# Side-chain edits in a nanobody against a T9SS sorting domain protein

The target is a T9SS type A sorting domain-containing protein from Paramuribaculum intestinale, and the sequence used may be a single domain of it. All structures and binding effects here are computed rather than measured, so they may be mistaken.

Target sequence: MPDIMVGEGMLTLNAATGKSETFHIYGITGQLIKRLEIKAGDSAQLELQRGVYIVKCSHWARKIMVK

Starting nanobody: QVQLQESGGGLVQPGGSLRLSCAASGFTSSDALMSWVRQAPGEGREWVSDIFTRIGATFYADSVKGRFTIARDNVKNTLYLLMDSLKSDDTAVYYCARLDLDGDLDRHGKYHWGQGTQVTVSS

The predicted pose of the binder on its target:
Amino acid sequence: MPDIMVGEGMLTLNAATGKSETFHIYGITGQLIKRLEIKAGDSAQLELQRGVYIVKCSHWARKIMVK
Amino acid sequence: QVQLQESGGGLVQPGGSLRLSCAASGFTSSDALMSWVRQAPGEGREWVSDIFTRIGATFYADSVKGRFTIARDNVKNTLYLLMDSLKSDDTAVYYCARLDLDGDLDRHGKYHWGQGTQVTVSS
């Protein structure tokens, strides 16, 4: 299962083992902030300004707050 | 609870067109992210298109840009996927999904998923 971790000013994105994952990060008004492809079992960190975002992958979508 | 039911799939020849529908109910907010996602046999899920229902912003995977159109009928609460110039590579089960955007940050929202509709592009 792909997963995320929200920290101060950043978002860590984890692809599940065995499957590459594409994450979309949208702003709350529907603007695309970033589209990232992450290889199976890998992670990436994304620096984000304080705000509310929508994170979407192949299995789920979630509204988050970056502080 | 949110319920989603897809329809409009079928068998079509290459170059043909189809319109998929997703009837949505059981929600109290009109502010949502709605999506089409497809899965071919033996493959992982592939994102196709998104729409932000309040503001109308739309997004498409590169593989379908210019051929597919996502649209919503606000009166019927129905999401559509208009598919033109279909190719054999478009053969898949097509799912719609919905994430409510009502501002409640305490919920770990996942897509609510429909059951899917089969699209087969073959001569």

Residues are numbered sequentially along each chain, without an antibody numbering scheme. The 123-residue binder meets the target's strands and nearby loops with its framework and two of its binding loops, CDR2 and CDR3. In CDR2, Asp50, Phe52 and Phe59 gather around target Tyr26, while the binder's Ile55 reaches target Thr29. In CDR3, Leu99, Leu101, Leu105 and Tyr111 cover target Ile54, Lys56 and much of the stretch from Trp60 to Met65. Framework Trp47 lies against target His24 and Lys56, and framework Trp113 against target His59.

Each trial edits the best binder so far, called the reference, and is compared with it. The starting design is the first reference.

Trial 1. D50Y+L105N changes two loops. Asp50 hydrogen-bonds to target Tyr26 and forms a salt bridge with target Lys56, while Leu105 rests on target Met65. On this prediction, the pair would make binding weaker. No reliable pose emerges. Losing either the charge pair or the hydrophobic contact could be responsible.

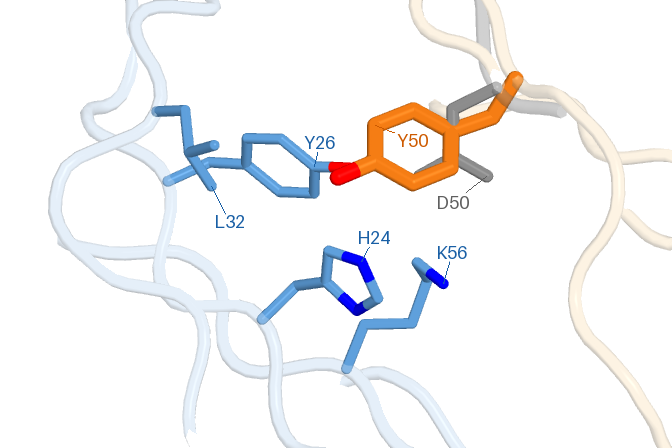
D50Y overlaid on the reference pose, with the old side chain gray, the new one orange, and target His24, Tyr26, Leu32 and Lys56 blue. Here and below, any dashes link polar atoms that lie close in one sampled model; the text counts only contacts that most of the models share.

Trial 2. D106G removes a CDR3 side chain that has no lasting contact with the target. At first look, the edit seems binding-neutral in the model, and it is not kept. Gly106 grazes target Lys63, while binder Phe52 loses target Ile54 and binder Leu99 loses target Arg62. These shifts apparently add up to little.

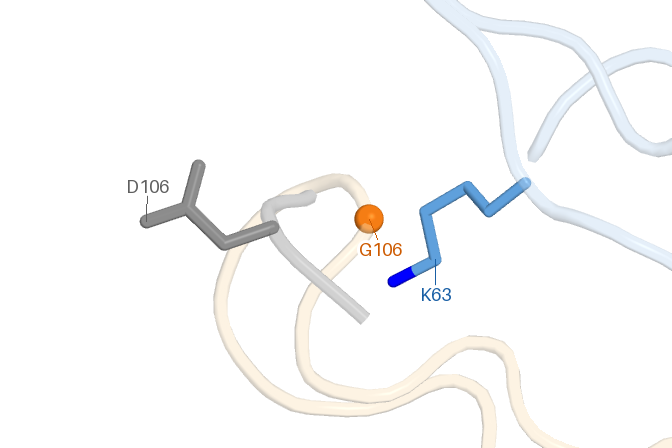
D106G beside target Lys63.

Trial 3. D104Y puts an aromatic ring in place of a CDR3 aspartate that only brushes target Lys63. The predicted consequence is preserved binding, so the reference stands. Tyr104 finds no steady partner, and binder Trp113 parts from target His59. A larger side chain probably offers little unless it has a surface to settle on.

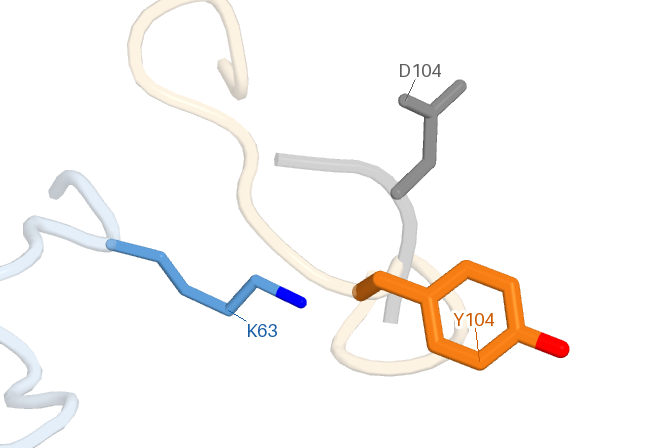
D104Y near target Lys63, with the reference laid onto the variant's pose.

Trial 4. T53V swaps a hydroxyl for a methyl on a CDR2 residue with no regular target contact. Where this edit is made, the computed affinity slips. The variant's placement is uncertain, and contacts do not explain the loss. The hydroxyl may help shape the loop.

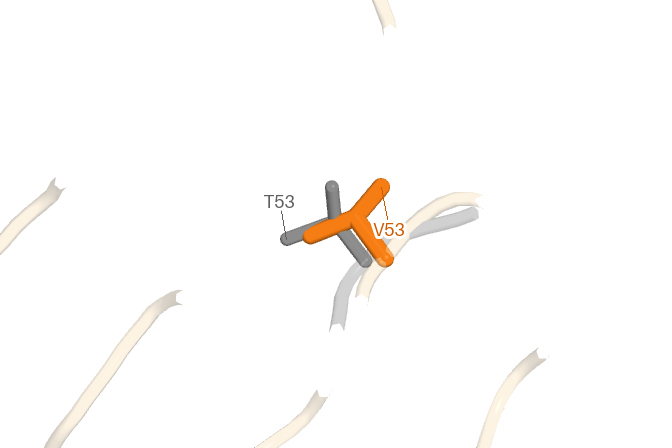
T53V, with no target residue close enough to be drawn.

Trial 5. Y111F takes the hydroxyl off the CDR3 tyrosine that lies against target Lys56, Trp60 and Ala61. The variant is predicted to be affinity-lowering, and it cannot be placed with confidence. Since the ring is retained, the result suggests that a polar group matters here, plausibly because of the nearby lysine.

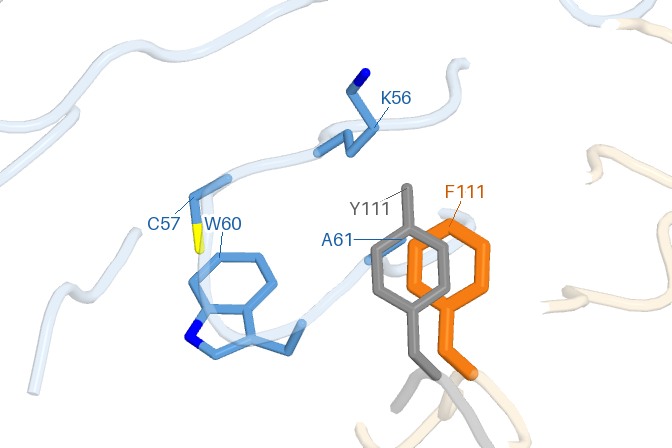
Y111F among target Lys56, Cys57, Trp60 and Ala61.

Trial 6. F52D replaces the CDR2 ring that covers target Tyr26, Gly30 and Ile54 with a short acid. Should it be adopted, the target is expected to be held more weakly. There is no dependable pose to inspect, but a carboxylate is costly to strip of water and probably suits this largely nonpolar patch poorly.

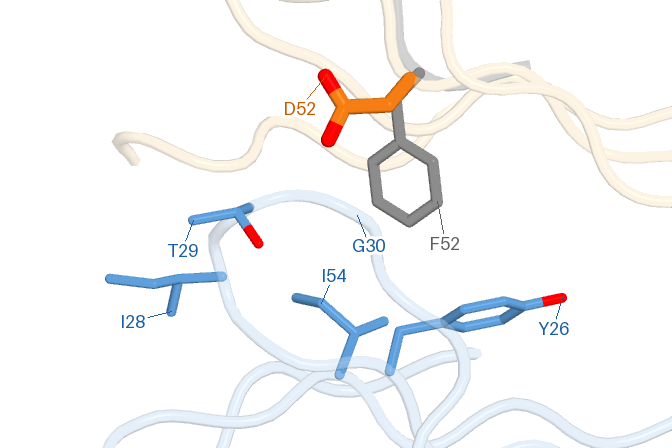
F52D facing target Tyr26, Ile28, Thr29, Gly30 and Ile54.

Trial 7. D50Y+Y111Q alters two neighbors of target Lys56: the aspartate that pairs with its charge and the tyrosine that leans on it. By this prediction, the two edits would weaken binding. The model settles on no clear arrangement. Both variants containing D50Y have lost ground, which casts suspicion on that edit, though neither isolates it.

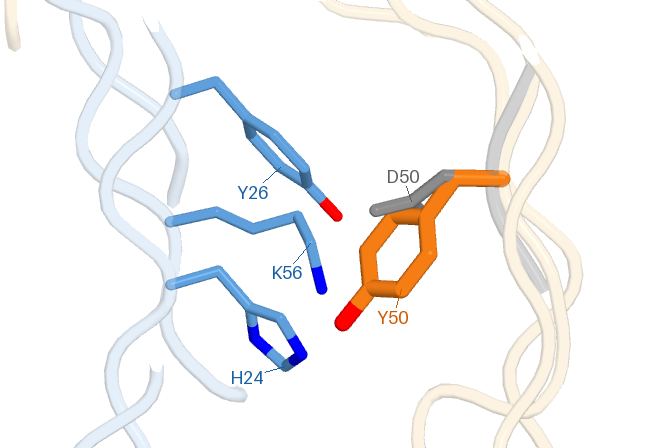
D50Y overlaid on the reference pose, near target His24, Tyr26 and Lys56.

Trial 8. D50R reverses the charge of the aspartate that bonds to target Tyr26 and Lys56. On a quick reading of the prediction, it seems to hurt binding. No trustworthy pose results. A long cation would likely crowd the site and repel the lysine, and all the variants at this position are consistent with a preference for a small acid.

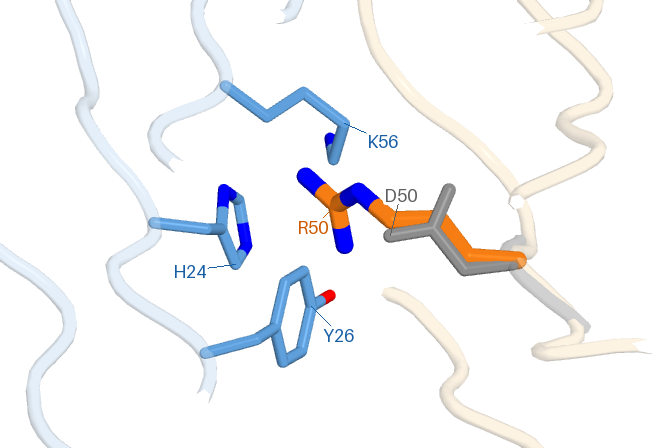
D50R overlaid on the reference pose, with target His24, Tyr26 and Lys56.

Trial 9. Y111E trades the ring resting on target Lys56, Trp60 and Ala61 for a flexible acid. The predicted consequence is greatly strengthened binding, and the variant becomes the reference. Glu111 forms a salt bridge with target Lys56, stays against target Trp60 and Ala61, and hydrogen-bonds to that alanine's backbone. Binder Ser35 gains a hydrogen bond to the lysine, while binder Asp50 gives up its salt bridge and packing there. Taken with Y111F, this suggests that position 111 rewards polar bonding more than aromatic bulk.

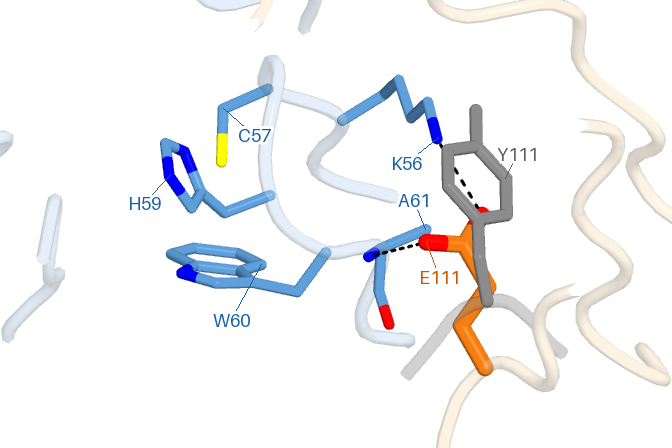
Y111E among target Lys56, His59, Trp60 and Ala61.

Trial 10. L33V shortens a CDR1 leucine that presses against target Lys56 in the new reference. With this edit made, the modelled affinity drops sharply. Val33 only skims target Ile54 and Lys56. Binder Asp50 returns to its salt bridge with the lysine and stops packing against target Tyr26. Valine is still hydrophobic, so the likely problem is reach: it seems too short to fill this space.

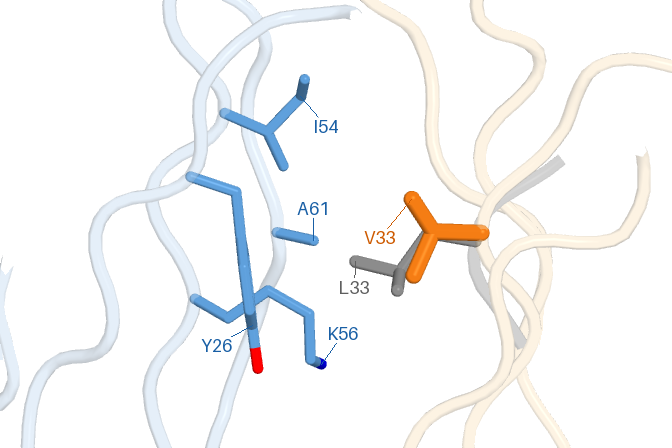
L33V near target Tyr26, Ile54, Lys56 and Ala61.

Trial 11. L99H puts a polar ring where a CDR3 leucine lies across target Ala61 and Arg62. The prediction marks this variant as strongly affinity-lowering, with no well-defined pose. Histidine is flatter than leucine and needs hydrogen-bond partners when buried, so it may fit poorly against this strand.

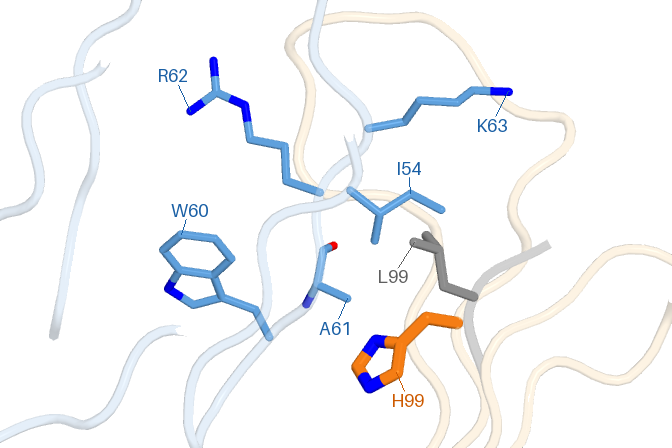
L99H beside target Ile54, Trp60, Ala61, Arg62 and Lys63.

Trial 12. L33D places an acid where the leucine touches target Lys56. Were it adopted, the target would be held far more weakly, according to the model. The variant has no reliable placement. An acid near a lysine may look attractive, but this lysine already pairs with binder Glu111. Both substitutions at position 33 point to a need for leucine's nonpolar length.

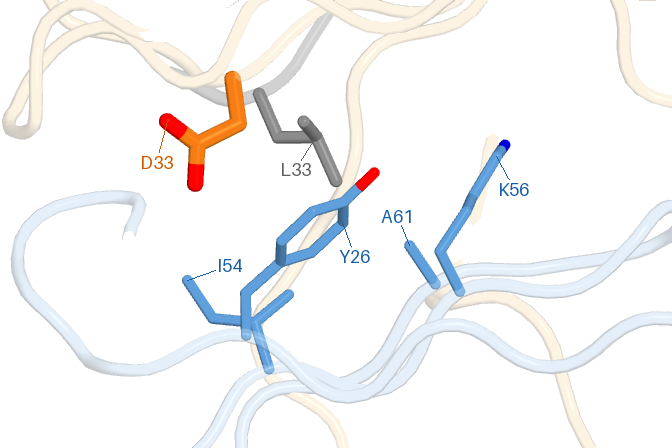
L33D overlaid on the reference pose, near target Tyr26, Ile54, Lys56 and Ala61.

Trial 13. D106G returns, now alongside Glu111, with Asp106 still making no steady target contact. On this prediction, the edit would make binding stronger, and it joins the reference. Gly106 has no steady partner either, so contacts do not explain the gain. Glycine may ease a CDR3 conformation that matters once Glu111 is present, or shedding a negative charge may count for more in the now more acidic loop. The same edit was neutral in trial 2, so its effect appears to depend on the surrounding sequence.

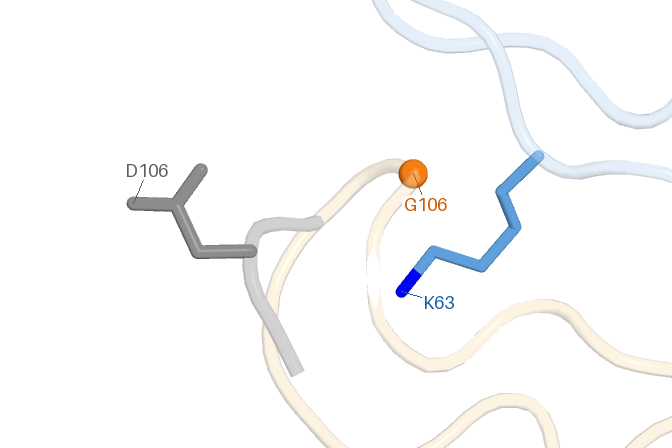
D106G near target Lys63, with the earlier binder laid onto the variant's pose.

Trial 14. I55T+L105T turns two hydrophobic residues into threonines. In the current reference, Ile55 touches target Gly30, and Leu105 spans target Lys63, Ile64 and Met65. At a glance, the pair seems to hurt predicted binding. Thr55 sits against target Thr29 and hydrogen-bonds to its backbone. Thr105 touches target Val52 and Lys63 but no longer Ile64 or Met65. Binder Leu33 also loses target Lys56, and binder Tyr60 loses a backbone hydrogen bond to target Arg35. Reduced hydrophobic cover at position 105 is a plausible cause, although the edits are not tested separately.

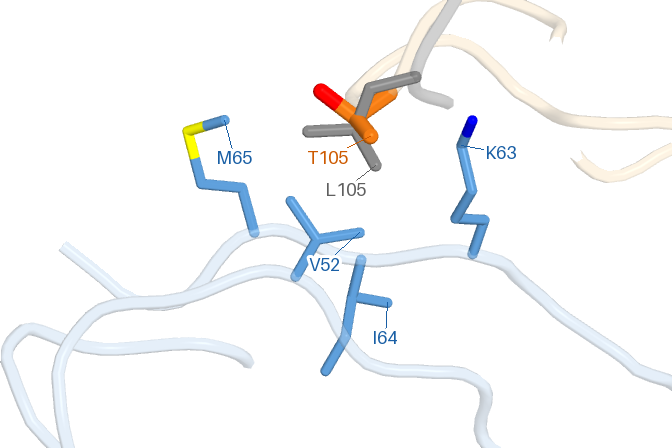
L105T with target Val52, Lys63, Ile64 and Met65.

Trial 15. E111M substitutes an uncharged chain for the glutamate that bonds to target Lys56 and the backbone of target Ala61. The computed consequence is greatly weakened binding. Met111 touches only the alanine. Binder Ser35 loses its hydrogen bond to the lysine, and CDR2 loses some packing against target Tyr26 and Gly30. Binder Asp50 resumes its salt bridge, but apparently cannot make up for the bonds that glutamate supports.

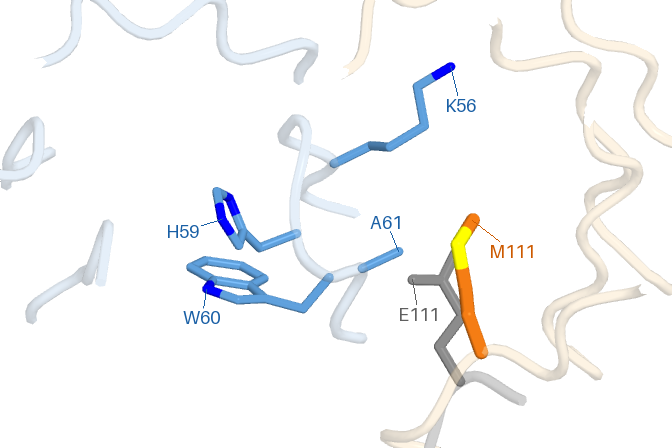
E111M among target Lys56, His59, Trp60 and Ala61.

Trial 16. S35Y enlarges the CDR1 serine that hydrogen-bonds to target Lys56. Where this edit is made, the predicted affinity falls steeply. Tyr35 lies against target Lys56 and Ala61 without that hydrogen bond. Binder Asp50 pairs with the lysine again and loses its packing on target Tyr26. Binder Leu33 comes away from the lysine, as does framework Arg45 from target His59. The ring probably crowds a site that has room only for a small polar group.

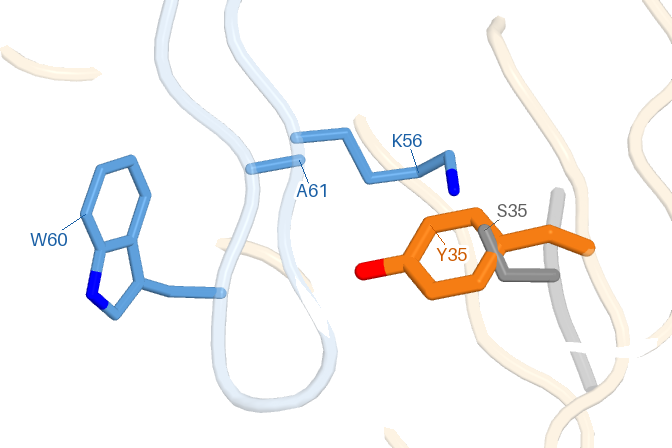
S35Y beside target Lys56, Trp60 and Ala61.

Trial 17. F59Y+E111W adds a hydroxyl to the CDR2 ring resting on target Tyr26 and Leu32, and replaces the glutamate paired with target Lys56. The model classes the variant as affinity-lowering. Tyr59 keeps the ring contacts and adds hydrogen bonds to the backbone of target Gly30 and Leu32. Trp111 covers target Lys56, Trp60 and Ala61 but cannot form a salt bridge, a role that returns to binder Asp50. Binder Leu33 and Ser35 lose the lysine, and binder Arg45 loses target His59. The disruption around the lysine likely outweighs anything the new hydroxyl offers.

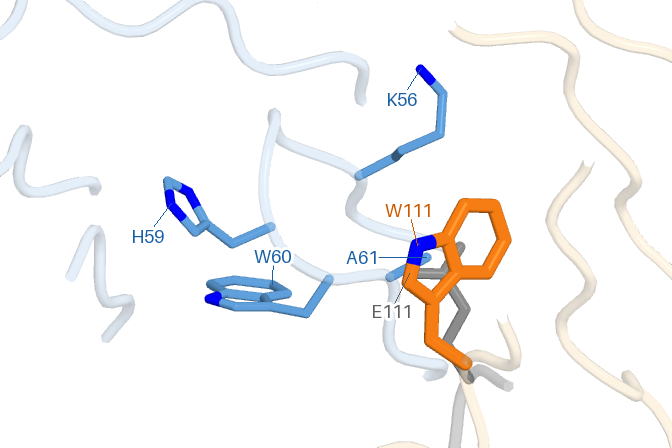
E111W among target Lys56, His59, Trp60 and Ala61.

Trial 18. I55T+F59Y combines two CDR2 edits, at the isoleucine touching target Gly30 and the phenylalanine lying on target Tyr26 and Leu32. Should the pair be adopted, the target is predicted to be held more tightly, and both edits enter the reference. Thr55 meets target Thr29 and hydrogen-bonds to its backbone. Tyr59 retains its packing and bonds to the backbone of target Gly30 and Leu32. Loops often leave backbone groups available, and the two hydroxyls plausibly take advantage of that here. Neither edit can be credited alone, but the result hints that their partners caused the losses in trials 14 and 17.

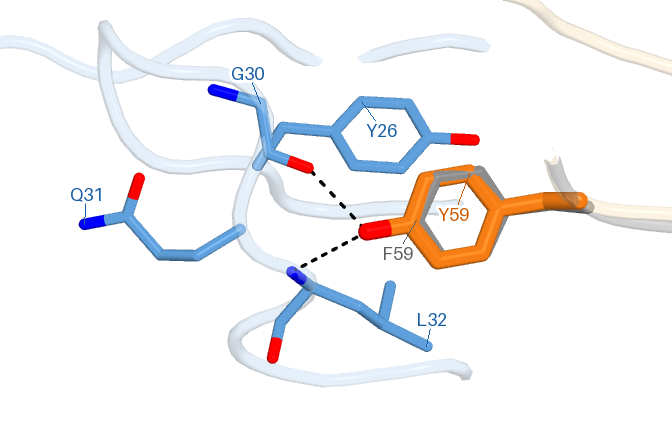
F59Y with target Tyr26, Gly30, Gln31 and Leu32.

Trial 19. L33V+L101Y changes two leucines. Leu33 lies against target Lys56, while Leu101 in CDR3 touches target Ile54 and makes a backbone hydrogen bond to target Lys63. On this prediction, the pair would make binding much weaker. No convincing pose is found. L33V alone brought a large loss in an earlier reference and may be enough to explain this one, leaving the effect of Tyr101 unknown.

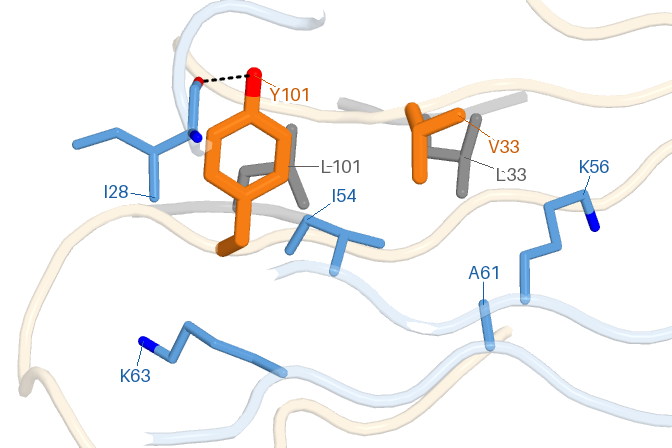
L33V+L101Y near target Ile28, Ile54, Lys56, Ala61 and Lys63.

The best design overall is the reference from trial 18, which carries I55T+F59Y+D106G+Y111E. It is predicted to bind far better than the start, and its interface is modelled with confidence.

Final nanobody: QVQLQESGGGLVQPGGSLRLSCAASGFTSSDALMSWVRQAPGEGREWVSDIFTRTGATYYADSVKGRFTIARDNVKNTLYLLMDSLKSDDTAVYYCARLDLDGDLGRHGKEHWGQGTQVTVSS

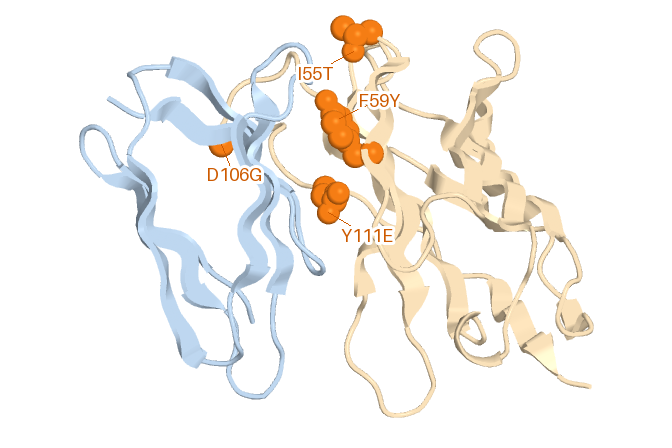
The whole final complex, with the target pale blue, the binder pale orange, and the side chains that differ from the start as orange spheres.

Above all, the predictions favor a binder that fits closely around target Lys56. That means a glutamate at binder position 111 to pair with its charge, a small hydrogen-bonding serine at 35, and a leucine at 33 to lie alongside it. Around target Tyr26, they favor the binder's aspartate at 50 and an aromatic ring at 52. Threonine at 55 and tyrosine at 59, taken together, suit the backbone of the target loop from Thr29 to Leu32.

Along the target strand from Ala61 to Met65, the favored binder keeps leucines at 99, 101 and 105, though only the first was tested alone. Away from steady contacts, it keeps threonine at 53 and benefits from glycine at 106 when Glu111 is present. The changes to avoid, on these predictions, are nonpolar side chains at 111, bulk at 35, shorter residues at 33, a large or positive residue at 50, an acid at 52 and a polar ring at 99.